# Editing a minibinder against flavodoxin

The target is a flavodoxin from a bacterium of the Terrabacteria group. Flavodoxins are small proteins that carry electrons on a flavin cofactor.

Target sequence: MSKIAVVYWSGTGNTEAMAEEIAKTCNADLYQSSKFNSDFVSNYEAIAFGCPSMGAEVLEEDDFAPMFDSVKGKLSGKKVALFGSYDWGDGEWMRNWQAECVELGAVMVSEGLICHLTPDEEGLAACRQLAEKLAL

Starting minibinder, 94 residues: SKEEAAERILNIMRRYRAEVLKLGSSVGSAELIKKYFDELVEEFSGELQDPKVKRKIEELKEELRKTEDPREAYKLLFELVRVIVKALNIKVEQ

Modelled complex:
């Protein structure tokens, strides 16, 4: 069992590609959001959460947001990273999400990582850097 | 169809982004945002006939008219997108 989890939602596959690169790099347990809940949080020293920007600059509301709501009471003092893809916004969902995690008391490993559409080699390299920070 | 409606939103919002990038700014100007706000309202006017939805859109439009700050105008544009996707019961991933 890894000490790191990567938990994500992806409809187009863009955020999934980020999640897979992160998990591979730091040897994390990989979860789709529908398979993760608050019972898992204490198993992990660090958690990366991934969710793309939805059309209105919000987290995905059917699967991801309910999962995140269920775990956020356990994030104080937990090492956390955020990541996700976008197309037409400028990252507002990630800035809001980062601010929420800080307010919850999470130990943020860096600013949330955003990637325009499908991650290219530069985007994948950024995912690997995020994974290395999670593993510290 | 729901897929066609999602595509219509995507096409308008991608044009907005393209203009923002030409301006070299993060969200553009309030005037640019008002243009795309109005385009979305016009595009979906036939589908958005519920009086509660129409009232919400009128409220957003009035707030946007008062707004000179591009960041606040940006928030109102994306609130309109939220109203549309909820009213049409569609899911749109950027």
């Amino acid at each position: 069992m890894s000490k790191i989890a990567v938990v994500y939602w992806s409809g187009t596959g863009n955020t999934e590609a980020m999640a897979e690169e992160i998990a591979k790099t730091c040897n994390a347990d990989l979860y789709q959001s529908s398979k993760f809940n608050s019972d898992f949080v204490s198993n992990y020293e660090a958690i990366a959460f991934g969710c793309p920007s939805m059309g209105a600059e919000v987290l995905e509301e059917d699967d991801f947001a309910p999962m995140f709501d269920s775990v956020k009471g356990k994030l104080s003092g937990k090492k956390v990273a955020l990541f996700g893809s976008y197309d037409w916004g400028d990252g507002e969902w990630m800035r809001n999400w980062q601010a929420e995690c800080v307010e919850l008391g999470a130990v943020m490993v860096s600013e949330g990582l955003i990637c325009h559409l499908t991650p290219d080699e530069e985007g994948l390299a950024a995912c690997r850097q995020l994974a290395e920070k999670l593993a510290l | 169809s729901k897929e066609e409606a999602a595509e219509r939103i995507l096409n308008i919002m991608r044009r907005y982004r393209a203009e923002v990038l030409k301006l070299g700014s993060s969200v553009g100007s309030a005037e640019l945002i008002k243009k795309y706000f109005d385009e979305l309202v016009e595009e979906f006017s036939g589908e958005l006939q519920d009086p509660k939805v129409k009232r919400k859109i009128e409220e957003l439009k009035e707030e946007l008219r008062k707004t000179e700050d591009p960041r606040e105008a940006y928030k109102l544009l994306f609130e309109l997108v939220r109203v549309i996707v909820k009213a049409l019961n569609i899911k749109v991933e950027q």

The site consists mostly of target loops: one around Gly11 and Thr12, one spanning Pro52 to Asp62, and one from Asp87 to Asp90. Acidic side chains are plentiful, alongside the aromatic Trp9, Tyr86 and Trp88. The binder meets this surface with its first and fourth helices and its C-terminal tail.

All structures and binding outcomes here are computed predictions, and none comes from an experiment.

## Trial 1: Glutamine in place of Arg17, arginine in place of Glu93 and Gln94

Binder Arg17, on helix 1, hydrogen-bonds to target His116 and the backbone of Asp87 and Gly89. In the tail, Glu93 bonds to target Gly11 and Thr12, and Gln94 to Ser53 and nearby backbone. The edits leave the predicted hold far looser than in the starting design. No reliable pose emerges, possibly because two long, positive side chains cannot reproduce the tail's hydrogen bonds.

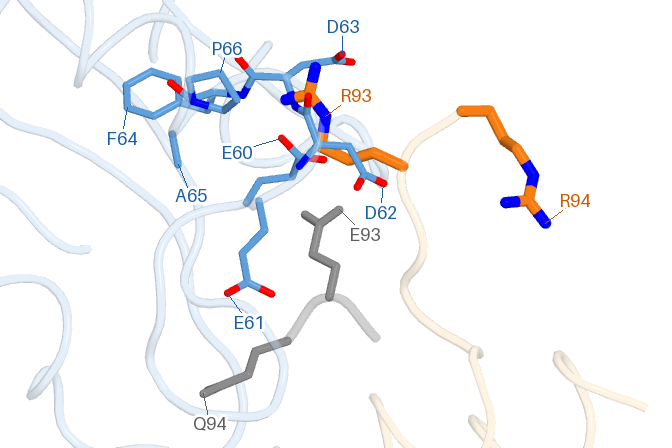
Arginine in place of Glu93 and Gln94, overlaid on the earlier pose near target Glu60 to Pro66, with old side chains gray, new ones orange and target residues blue. In every panel, a dashed line is a polar contact in that particular model; a bond that most other predictions lack is treated as absent in the text.

## Trial 2: Phenylalanine in place of Arg17, valine in place of Lys91

Binder Arg17 lies against target Trp88 and His116, while Lys91, in the tail, forms salt bridges with target Glu60 and Asp62. With both edits in place, predicted binding falls sharply. The binder cannot be placed with confidence. Valine cannot pair with those acids, which may matter, but the two edits are not separated.

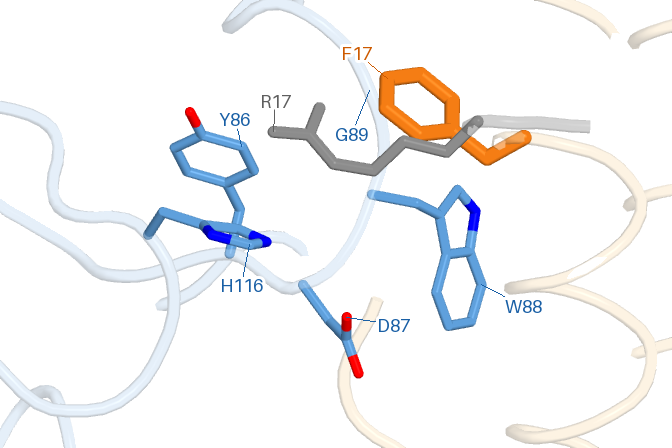
Phenylalanine in place of Arg17, beside target Asp87, Trp88 and His116.

## Trial 3: Leucine in place of Ser26

Ser26, in a binder loop, only grazes target Asp90. The predicted outcome is a loss of affinity. Leucine finds no lasting partner. Elsewhere, binder Gln94 gains a hydrogen bond to target Glu57 as binder Tyr74 loses one, and binder Arg71 loses its salt bridge to target Glu92. A larger, nonpolar residue may disturb how the binder sits.

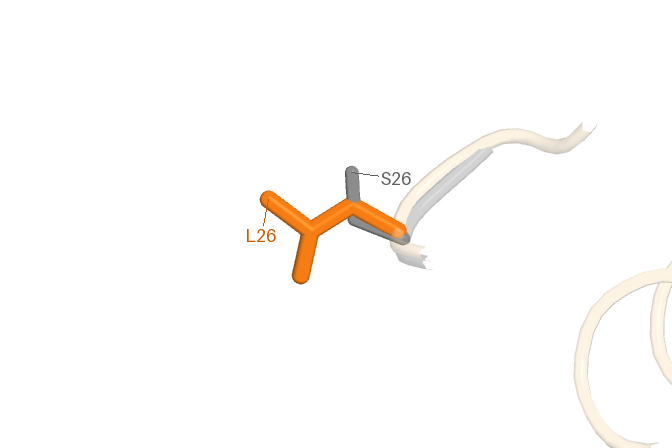
Leucine in place of Ser26, with the earlier binder overlaid on the new pose and no target residue near enough to draw.

## Trial 4: Tyrosine in place of Val27, arginine in place of Gln94

Binder loop residue Val27 brushes target Asp90, whereas Gln94 nestles among target Ser53, Tyr86, Asp87 and Trp88. In this variant, the modelled association is far weaker than in the best design so far. No dependable pose results. Arginine may be too long for the glutamine's niche, though the bulky tyrosine could also contribute.

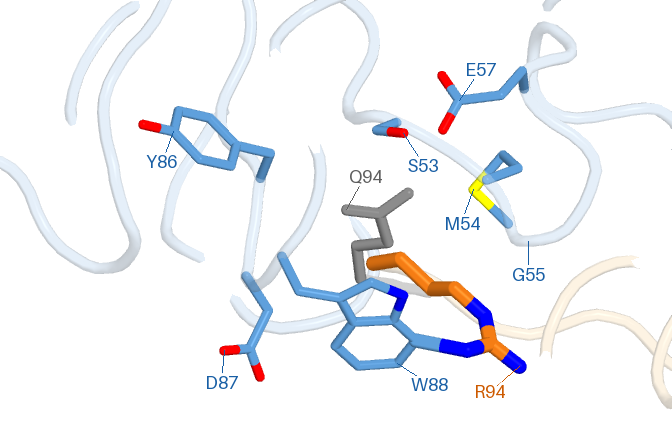
Arginine in place of Gln94, among target Ser53 to Gly55 and Tyr86 to Trp88.

## Trial 5: Tyrosine in place of Lys91, arginine in place of Gln94

Binder Lys91 rests on target Met54 and pairs with two acids, while Gln94 links two target loops through hydrogen bonds. The change is predicted to hurt binding badly. The resulting pose is uncertain, plausibly because two tail anchors are altered at once.

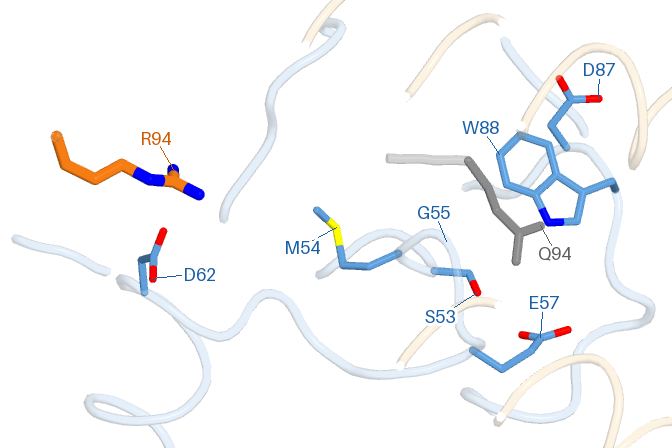
Arginine in place of Gln94, overlaid on the earlier pose near target Ser53, Met54, Asp87 and Trp88.

## Trial 6: Histidine in place of Arg14

Arg14, on binder helix 1, forms a salt bridge with target Asp87. The edit leaves the computed hold looser than in the best design so far. Histidine hydrogen-bonds to Asp87, but being shorter and mostly neutral, it probably makes a poorer partner for the acid. The bridge from binder Arg71 to target Glu92 also disappears.

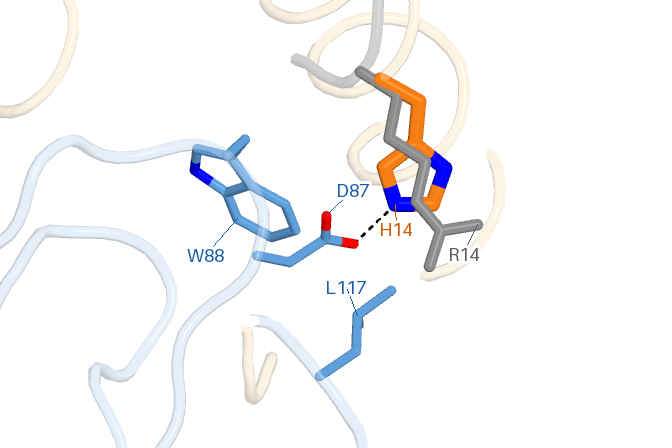
Histidine in place of Arg14, near target Asp87, Trp88 and Leu117.

## Trial 7: Aspartate in place of Met13, glutamate in place of Arg71

Binder Met13, on helix 1, touches target Trp88. Arg71, on helix 4, pairs with target Asp90 and Glu92, close to Arg95. With both acids in place, expected binding falls steeply. No convincing complex forms in the model. A charge against the tryptophan ring and repulsion from the target's acids are both plausible causes.

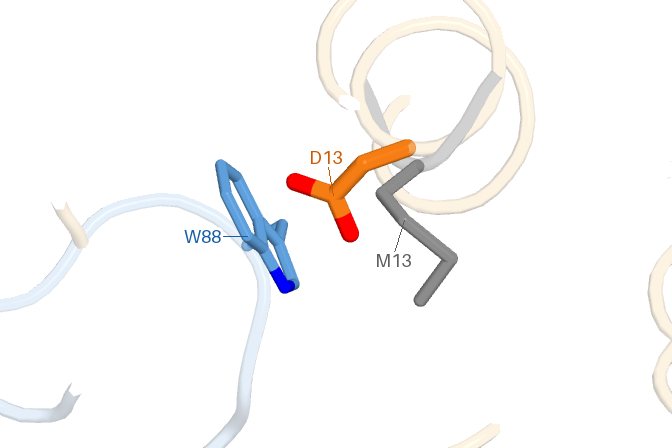
Aspartate in place of Met13, overlaid on the earlier pose beside target Trp88.

## Trial 8: Lysine in place of Asn89

Asn89, in the binder's tail, has no persistent contact with the target. The predicted outcome is a gain of affinity, and the edit is carried forward. Lysine has no such contact either. Binder Ser26 now hydrogen-bonds to target Asp90, while binder Tyr74 gives up its bonds to that acid and leans on target Trp88. Long-range attraction to the acidic surface may help, but no direct contact explains the gain.

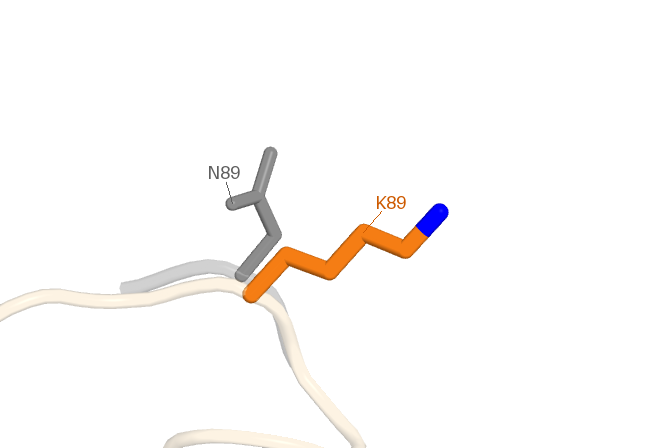
Lysine in place of Asn89, with no target residue near enough to draw.

## Trial 9: Glutamate in place of Arg71, glycine in place of Glu93

Binder Arg71 bridges two target acids, and Glu93 fits against target Trp9, Gly11, Thr12, Pro52 and Met54. In this variant, the predicted association is far weaker than in the best design so far. No pose is trustworthy. The charge reversal, the loss of a side chain that fills a polar niche, or both could be responsible.

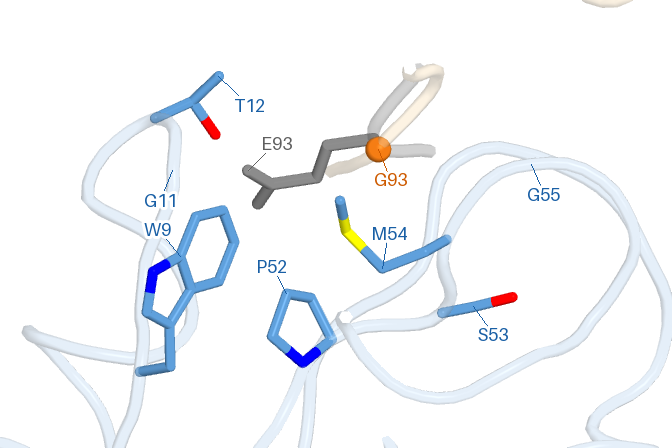
Glycine in place of Glu93, near target Trp9, Gly11, Thr12 and Met54.

## Trial 10: Glutamine in place of Tyr74, leucine in place of Phe78, aspartate in place of Glu93

On binder helix 4, Tyr74 hydrogen-bonds to target Glu57, and Phe78 covers target Ala56, Glu57 and Glu92. Binder Glu93 reaches target Thr12. The combined change is predicted to hurt binding greatly, and leaves the pose unresolved. Aspartate keeps the charge but may fall short of the loop, although the smaller helix residues could share the blame.

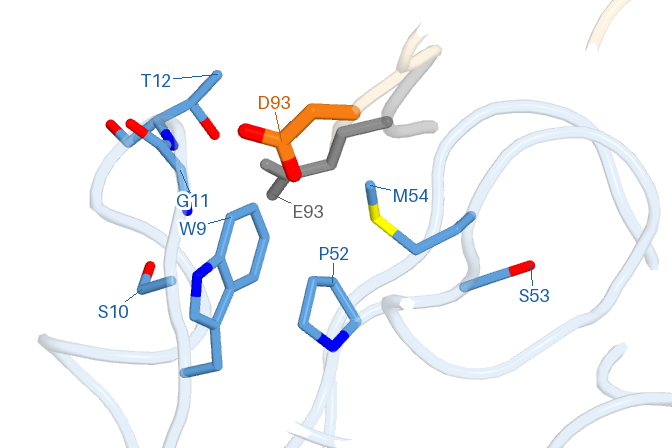
Aspartate in place of Glu93, beside target Trp9 to Thr12 and Pro52 to Met54.

## Trial 11: Threonine in place of Arg17, lysine in place of Ser26, tyrosine in place of Val92

Binder Arg17 bonds to target His116, Ser26 to target Asp90, and the backbone of tail residue Val92 to that of target Gly55. The edits leave the modelled hold far looser than in the best design so far. With no reliable pose, the cause is unclear: threonine may be too short, or the other two too bulky.

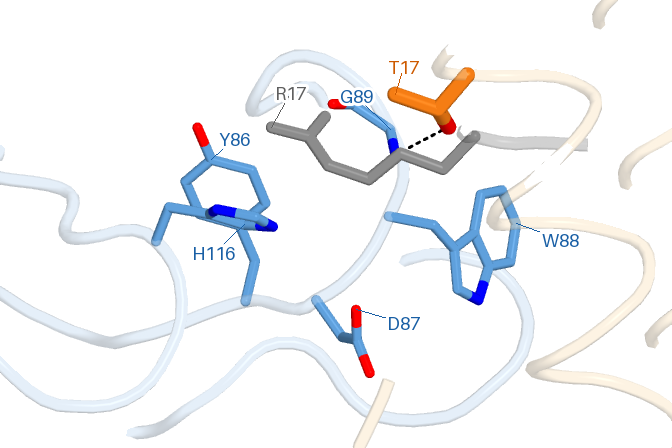
Threonine in place of Arg17, near target Asp87, Trp88 and His116.

## Trial 12: Lysine in place of Arg71, leucine in place of Glu93

Binder Arg71 pairs with target Asp90 and Glu92, and Glu93 accepts hydrogen bonds from target Gly11 and Thr12. With these edits in place, predicted binding drops sharply. The binder has no well-defined placement. Lysine preserves the charge, whereas leucine's side chain cannot hydrogen-bond, so the tail edit is the likelier, though unproven, cause.

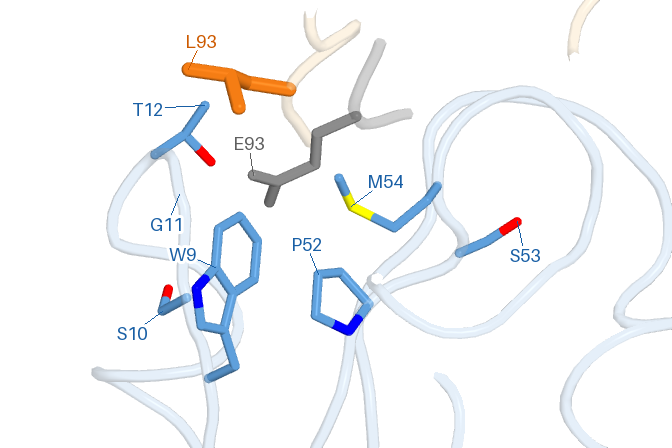
Leucine in place of Glu93, beside target Trp9, Gly11, Thr12 and Pro52.

## Trial 13: Lysine in place of Tyr16, isoleucine in place of Arg82

Binder Tyr16, on helix 1, rests on target Trp88, and Arg82, on helix 4, on target Ala56. The predicted outcome is a large loss of affinity. The binder shifts, with lysine holding no contact and isoleucine skimming target Gly55 and Glu57. Binder Arg14 and Arg17 lose their bonds to target Asp87, and new packing by binder Phe78 and Val85 apparently fails to compensate.

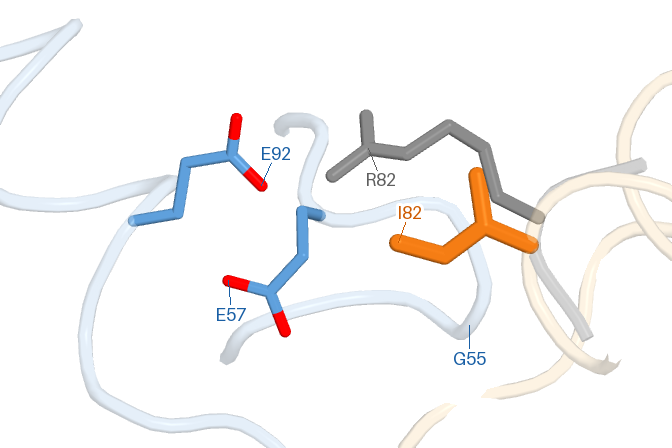
Isoleucine in place of Arg82, with the earlier binder overlaid on the new pose near target Gly55, Glu57 and Glu92.

## Trial 14: Asparagine in place of Asp38, leucine in place of Phe78

Asp38, on binder helix 2, has no stable target contact, while Phe78 lies over target Ala56, Glu57 and Glu92. In this variant, the computed association is stronger than in the best design so far, and both edits are kept. Leucine retains the Ala56 and Glu57 contacts, asparagine makes none, and binder Lys91 gains packing against target Trp9 and Glu60. A better fit or reduced negative charge could explain the gain. Leucine alone therefore seems unlikely to account for trial 10.

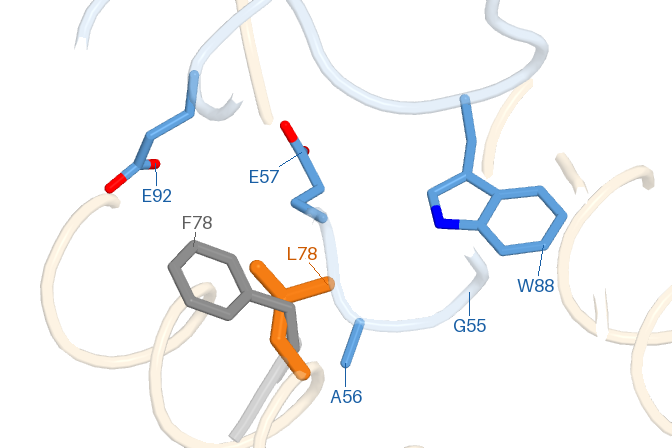
Leucine in place of Phe78, near target Ala56, Glu57, Trp88 and Glu92.

## Trial 15: Lysine in place of Glu59 and Glu62, isoleucine in place of Val81

Glu59 and Glu62, on binder helix 3, make no lasting target contact. Val81, on helix 4, touches target Gly55. The change is predicted to help binding, and all three edits are carried forward. Isoleucine reaches target Ala56 as well as Gly55, while the new lysines remain unpaired. Fuller packing, a more positive binder facing an acidic target, or both may contribute.

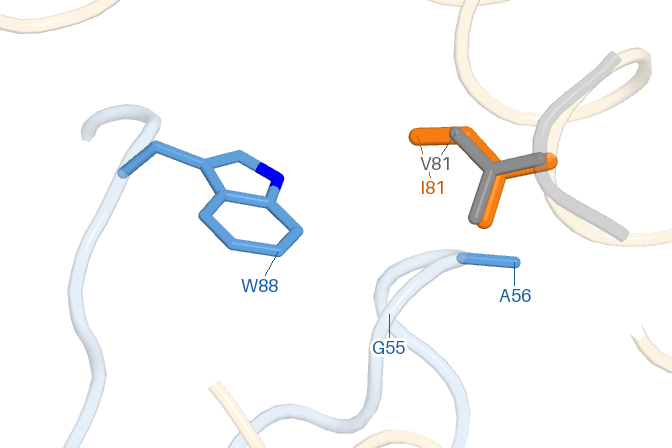
Isoleucine in place of Val81, beside target Gly55, Ala56 and Trp88.

## Trial 16: Tyrosine in place of Arg17

Binder Arg17 lies on target Trp88 and hydrogen-bonds to His116 and the Asp87 backbone. The edit leaves the predicted hold about as it was, and is not kept. Tyrosine contacts target Asp87, Trp88, Gly89 and His116, and bonds to the Gly89 backbone. Positive charge thus seems dispensable here when packing and a hydrogen bond remain.

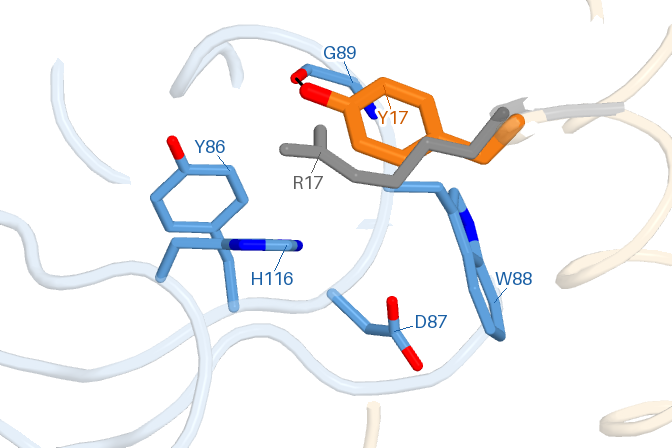
Tyrosine in place of Arg17, among target Tyr86 to Gly89 and His116.

## The resulting design

The overall best is the design from trial 15, with a confidently modelled interface and far better predicted binding than the start. Its new residues are Asn38, Lys59, Lys62, Leu78, Ile81 and Lys89.

Final sequence: SKEEAAERILNIMRRYRAEVLKLGSSVGSAELIKKYFNELVEEFSGELQDPKVKRKIEKLKKELRKTEDPREAYKLLLELIRVIVKALKIKVEQ

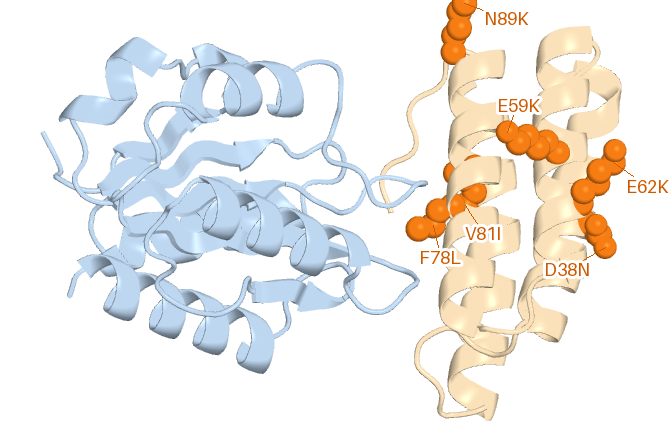
The whole final complex, with the target pale blue, the binder pale orange and the side chains that differ from the start as orange spheres.

## What this flavodoxin wants from a binder

The predictions favor a tail that fits the target's loops closely. Binder Lys91 pairs with target Glu60 and Asp62, Val92 lies against target Gly55, Glu93 accepts hydrogen bonds from target Gly11 and Thr12, and Gln94 links target Ser53 to the backbone around Trp88. Every variant altering these four positions fares far worse in the models, though each carries more than one edit.

On helix 1, they favor nonpolar and aromatic residues (Leu10, Met13, Tyr16) around target Trp88, arginine at 14 for target Asp87, and a large hydrogen-bonding side chain at 17. On helix 4, they favor positive residues at 71, 82 and 86 facing target acids, tyrosine at 74, and aliphatic side chains at 78 and 81 over target Gly55 to Glu57.

Every predicted gain also makes the binder's net charge more positive outside the direct contacts, although only Lys89 is tested alone. The predictions argue against leucine at binder position 26, acids facing target Trp88 or Asp90, and positive charge added at the expense of the tail's hydrogen bonds.